The binder covered a mostly helical surface of its target, an ArnR1-like winged helix-turn-helix domain-containing protein from Enterobacteriaceae. This surface combined charged side chains with a nonpolar patch and extended onto a neighbouring loop and strand.

Target sequence: MATCSINPYHGIADESKRDAIVKILALLNEEEQPESALIKHSGAGSRSEHILGELRMFGLIQPSVRDGYFALTDRGAYALNEMK

Starting antibody Fv: VH: QVQLVQSGAEVKKPGSSVKVSCKASGGTFSNYVISWVRQAPGQGLEWMGGIFSKYDVANYAQKFQGRVTITADESTSTAYMELSSLRSEDTAVYYCARAQESDYNALSYFDVWGQGTLVTVSS VL: AIRMTQSPSSVSASVGDRVTITCRASQGIDKSLAWYQQKPGRAPKLLISTASTLQSGVPSRFSGGGSGRGFTLTISSLQLEDFATYYCQQYKYGLSTFGQGTKVEIK

Residues were numbered sequentially along each chain. All structures and outcomes were computed, and none was confirmed by experiment. Each design was compared with the baseline, the best design up to that point.

Once heavy-chain V to I at position 33 and D to S at position 56 were introduced, the predicted interaction weakened greatly. Heavy-chain V33 in CDR-H1 had rested against target M57, while D56 in CDR-H2 only grazed target H50. The variant could not be placed reliably, and neither swap could be blamed alone.

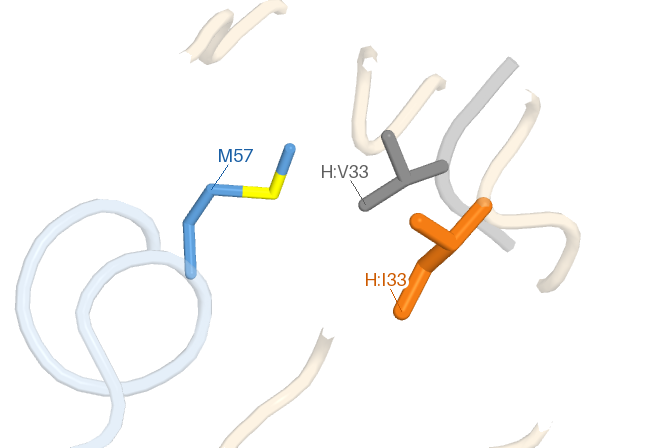
Heavy-chain V to I at position 33 beside target M57, with the old side chain gray, the new one orange and the target blue. Throughout, dashed lines are the polar contacts of just the one model drawn; only those that persist from model to model count as bonds in the text.

Heavy-chain V to S at position 57 with E to Y at position 101: likely a far poorer binder than the baseline. Heavy-chain V57 in CDR-H2 had nestled against target H50, G53, E54 and M57, and E101 in CDR-H3 had formed a salt bridge with target R56. No dependable pose emerged, and losing either the nonpolar packing or the charge pair could have been responsible.

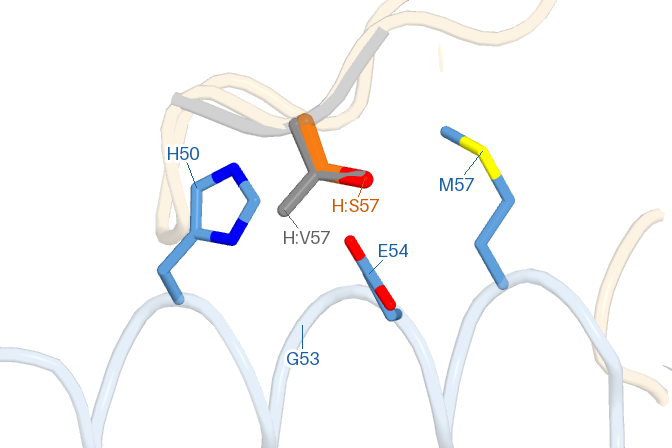
Heavy-chain V to S at position 57, overlaid on the baseline pose, with target H50, G53, E54 and M57.

Given heavy-chain V to Y at position 57 and Y to F at position 104, the binder was expected to bind far worse. The first swap enlarged a closely packed valine, and the second removed a hydroxyl from a CDR-H3 residue that skimmed target G59, Q62 and T73. The new contacts were too uncertain to interpret.

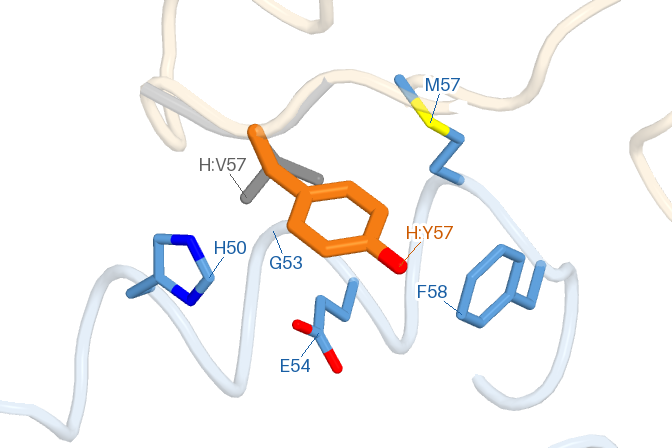
Heavy-chain V to Y at position 57, overlaid on the baseline pose, with target H50, G53, E54, M57 and F58.

As a variant of the baseline, heavy-chain V to Q at position 57 with light-chain Y to E at position 93 was a much weaker predicted binder. Light-chain Y93 in CDR-L3 had leaned on target R75. Glutamate could in principle pair with that arginine, but glutamine brought a longer, polar group to the valine's site, and no reliable complex was obtained.

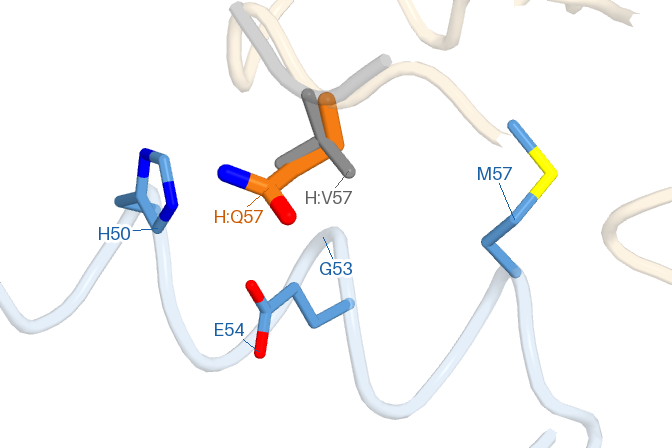
Heavy-chain V to Q at position 57 with target H50, G53, E54 and M57.

The variant with heavy-chain Y to W at position 55 lost much of its predicted affinity. This CDR-H2 tyrosine had hydrogen-bonded to target E35 and R56 and lain against target E49, L52 and G53. Tryptophan is larger and lacks the hydroxyl, which may explain why the binder found no convincing position.

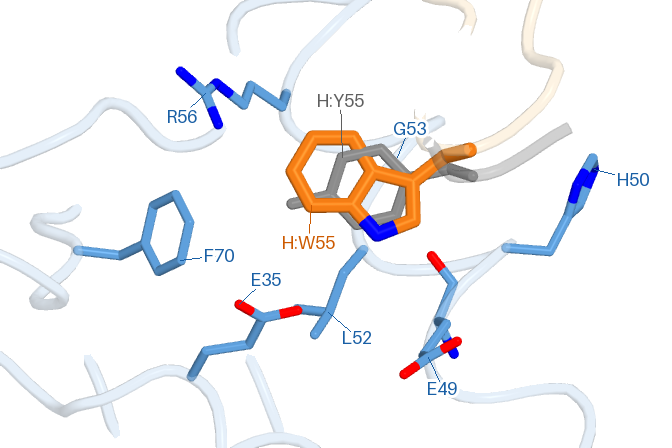
Heavy-chain Y to W at position 55 with target E35, E49, L52, G53 and R56.

Once heavy-chain K to H at position 54 was introduced, the modelled interaction weakened. The CDR-H2 lysine had formed a salt bridge with target E35, despite lying near the positive target R56. The shorter, mostly neutral histidine held no steady contact, and heavy-chain E101 and A106 lost their bonds to target R56. The lysine's charge pair apparently outweighed the nearby repulsion.

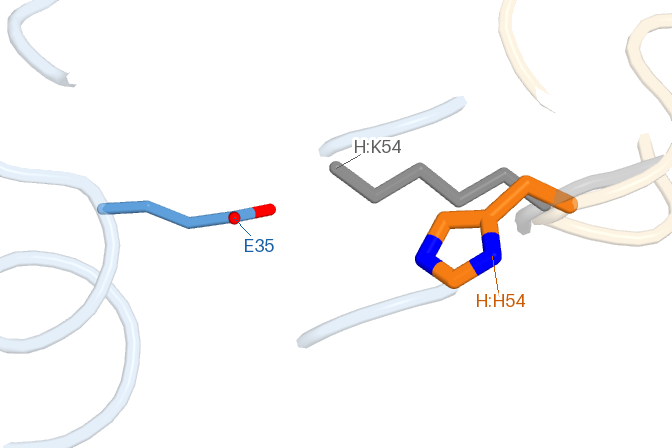
Heavy-chain K to H at position 54 with target E35.

Heavy-chain V to Y at position 57 alone: likely a much poorer binder than the baseline. This swap was enough to leave the pose undetermined. Valine had sat against the helix at target G53, where the absence of a side chain permits close approach, and an aromatic ring probably did not fit.

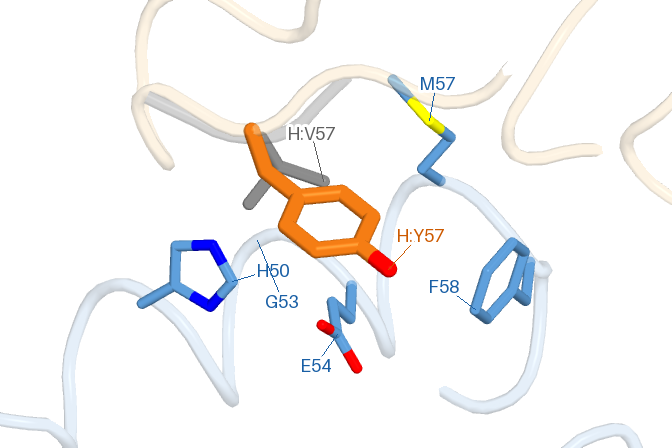
Heavy-chain V to Y at position 57, overlaid on the baseline pose, with target H50, G53, E54, M57 and F58.

Given light-chain Y to P at position 93, the binder was expected to bind better. Tyrosine had packed only against target R75, whereas proline also reached target F58 and G59. Its compact, rigid ring may have helped CDR-L3 settle against the end of the helix. This design became the baseline.

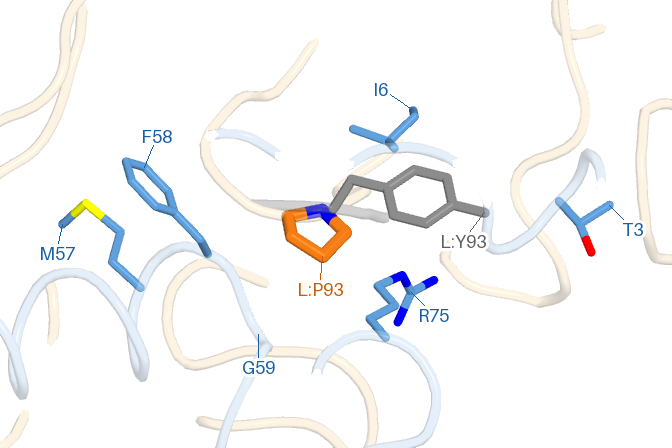
Light-chain Y to P at position 93 with target M57, F58, G59 and R75.

As a variant of that baseline, heavy-chain Y to V at position 104 with light-chain S to G at position 32 was predicted to be about equally effective. Valine, like tyrosine, merely brushed the target around G59, and the CDR-L1 position made no steady contact in either form. Heavy-chain E101 lost contact with target P63, and heavy-chain A106 lost its backbone hydrogen bond to target R56, at no evident net cost. Neither swap was kept.

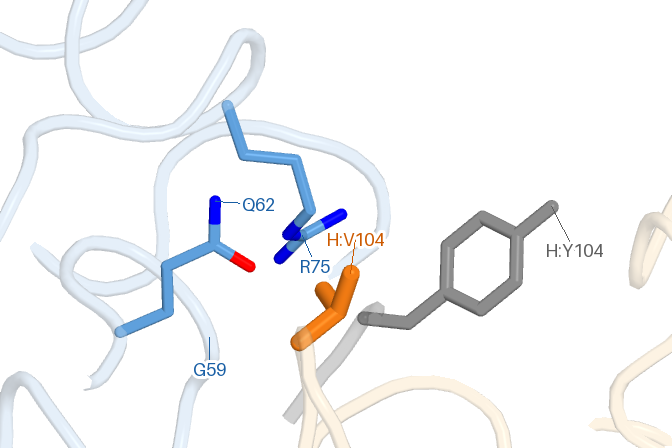
Heavy-chain Y to V at position 104 with target G59, Q62 and R75.

The variant with heavy-chain A to F at position 106 and light-chain S to E at position 32 suffered a large loss of predicted affinity. The CDR-H3 phenylalanine pressed against target R56 in place of a backbone hydrogen bond, and the glutamate gained a salt bridge with target R75. However, heavy-chain N31 and E101 both lost their bonds to target R56, suggesting that the ring disturbed the arginine's polar partners.

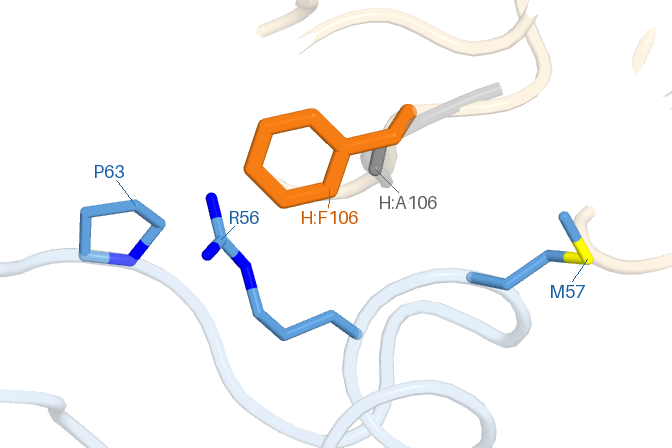
Heavy-chain A to F at position 106 with target R56, M57 and P63.

Once light-chain Q to Y at position 27 and G to F at position 94 were introduced, the predicted interaction weakened. The first site, in CDR-L1, stayed in marginal contact with target I6. At the second, a backbone hydrogen bond with target M57 gave way to packing against target S5, P8 and F58. Light-chain P93 lost contact with target F58 and G59, so the added bulk may have displaced CDR-L3.

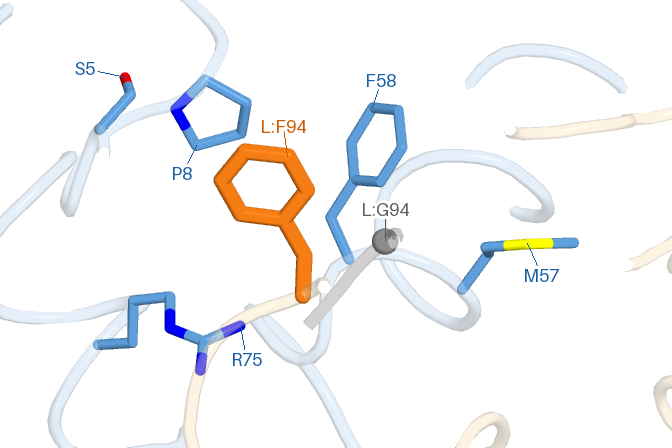
Light-chain G to F at position 94 with target S5, P8, M57 and F58.

Heavy-chain D to N at position 103 with Y to G at position 104: likely a better binder than the baseline. Asparagine, like aspartate, only grazed target Q62, but glycine formed a backbone hydrogen bond to it, while heavy-chain A106 lost its bond to target R56. Glycine's flexibility may have let CDR-H3 approach the strand, although removing the negative charge could also have helped. Both swaps joined the baseline.

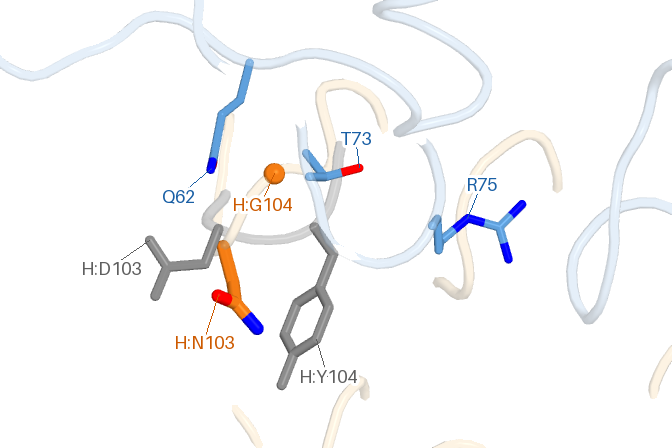
Heavy-chain D to N at position 103 and Y to G at position 104 with target Q62, T73 and R75.

Given heavy-chain Y to P at position 55 and light-chain K to R at position 92, the binder was expected to bind far worse. No trustworthy pose was found. The CDR-L3 lysine had made no steady contact, so the likelier cause was loss of the tyrosine's ring and its hydrogen bonds to target E35 and R56.

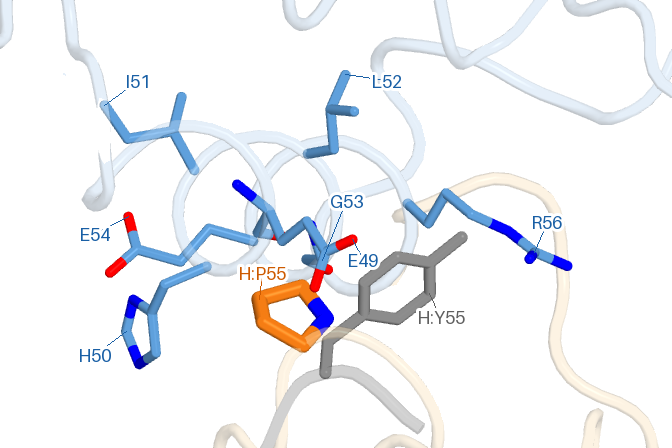
Heavy-chain Y to P at position 55, overlaid on the baseline pose, with target E49, G53 and R56.

As a variant of the baseline, heavy-chain F to Y at position 52 with light-chain G to P at position 94 was a much weaker predicted binder. The CDR-H2 ring still lay against target R56, but heavy-chain N31 and Y55 lost their hydrogen bonds to that arginine while heavy-chain G104 gained one. Proline touched target F58 and gave up the backbone bond with target M57. Either the added hydroxyl or the stiffened loop could have done the damage.

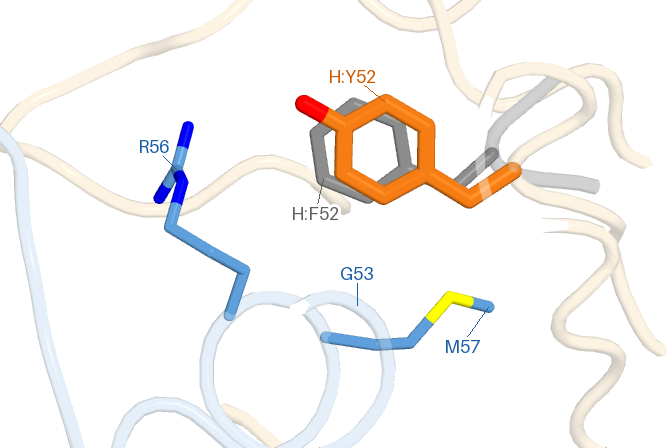
Heavy-chain F to Y at position 52 with target G53, R56 and M57.

The variant with heavy-chain G to F at position 104 lost predicted affinity. The backbone hydrogen bond to target Q62 disappeared, and the ring only skimmed target G59 and L60. Heavy-chain A106 regained its bond to target R56 without making up the loss. Backbone access thus seemed more useful here than side-chain bulk.

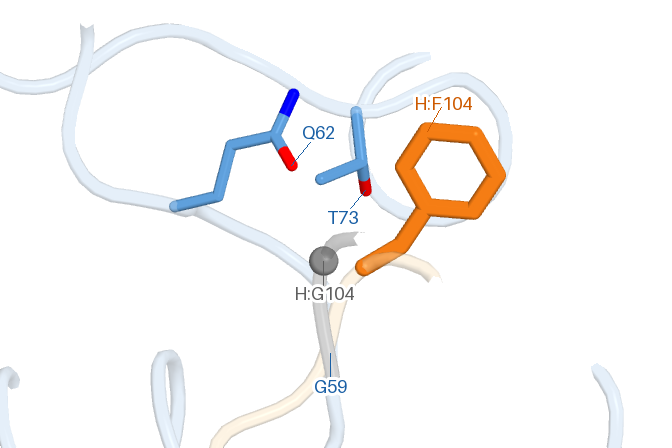
Heavy-chain G to F at position 104 with target G59, Q62 and T73.

Once light-chain P to S at position 93 was introduced, the modelled interaction persisted essentially unaltered. Serine traded packing against target F58, G59 and R75 for a hydrogen bond to that arginine, and light-chain G94 lost its backbone bond with target M57. The changes may have balanced, and proline was retained.

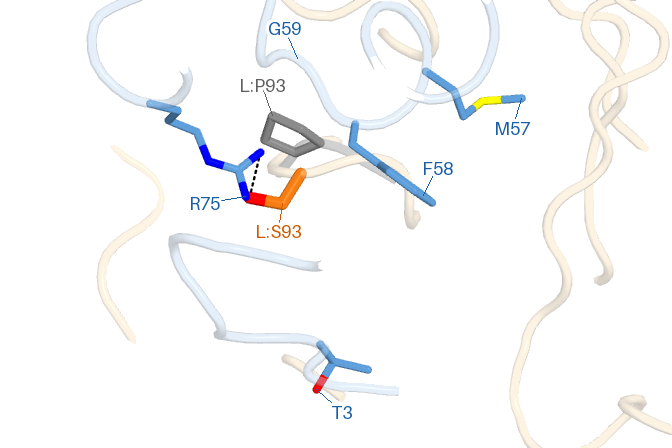
Light-chain P to S at position 93 with target M57, F58, G59 and R75.

Heavy-chain I to L at position 51 with light-chain P to Y at position 93: likely on par with the baseline, which was kept. The CDR-H2 residue scarcely reached target M57 in either form. The restored tyrosine packed only against target R75, and light-chain G94 again lost its backbone bond. The contacts did not explain why proline's earlier advantage was absent here.

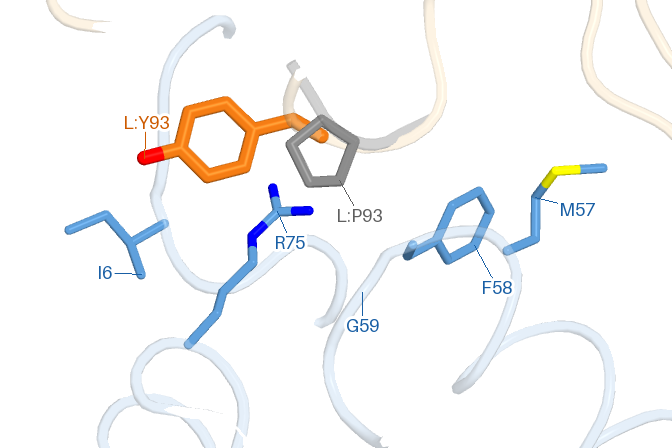
Light-chain P to Y at position 93 with target M57, F58, G59 and R75.

The best design carried light-chain Y to P at position 93, heavy-chain D to N at position 103 and heavy-chain Y to G at position 104. It was predicted to bind far better than the starting Fv, with moderate confidence in its interface.

Final sequence: VH: QVQLVQSGAEVKKPGSSVKVSCKASGGTFSNYVISWVRQAPGQGLEWMGGIFSKYDVANYAQKFQGRVTITADESTSTAYMELSSLRSEDTAVYYCARAQESNGNALSYFDVWGQGTLVTVSS VL: AIRMTQSPSSVSASVGDRVTITCRASQGIDKSLAWYQQKPGRAPKLLISTASTLQSGVPSRFSGGGSGRGFTLTISSLQLEDFATYYCQQYKPGLSTFGQGTKVEIK

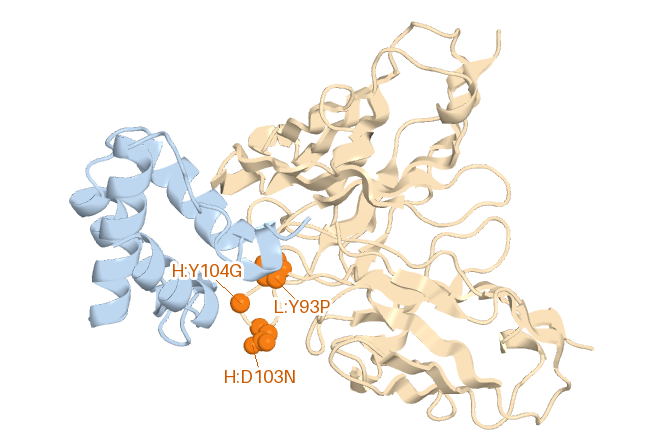
The final complex, with the target pale blue, the binder pale orange and side chains that differ from the start as orange spheres.

Overall, the predictions favored a binder anchored by CDR-H2: a positive heavy-chain K54 facing target E35, heavy-chain Y55 bonding to target E35 and R56, and a compact, nonpolar heavy-chain V57 against the helix. In the best model, heavy-chain N31, F52 and E101 surrounded target R56, and heavy-chain V33 and L107 covered target M57. At the rim, the predictions favored glycine at heavy-chain position 104, beside N103, while light-chain position 93 accepted proline, serine or, in one combination, tyrosine. They disfavored aromatic bulk at heavy-chain position 57, the replacements tried for heavy-chain K54 and Y55, and combinations that replaced light-chain G94 or stripped target R56 of several polar partners.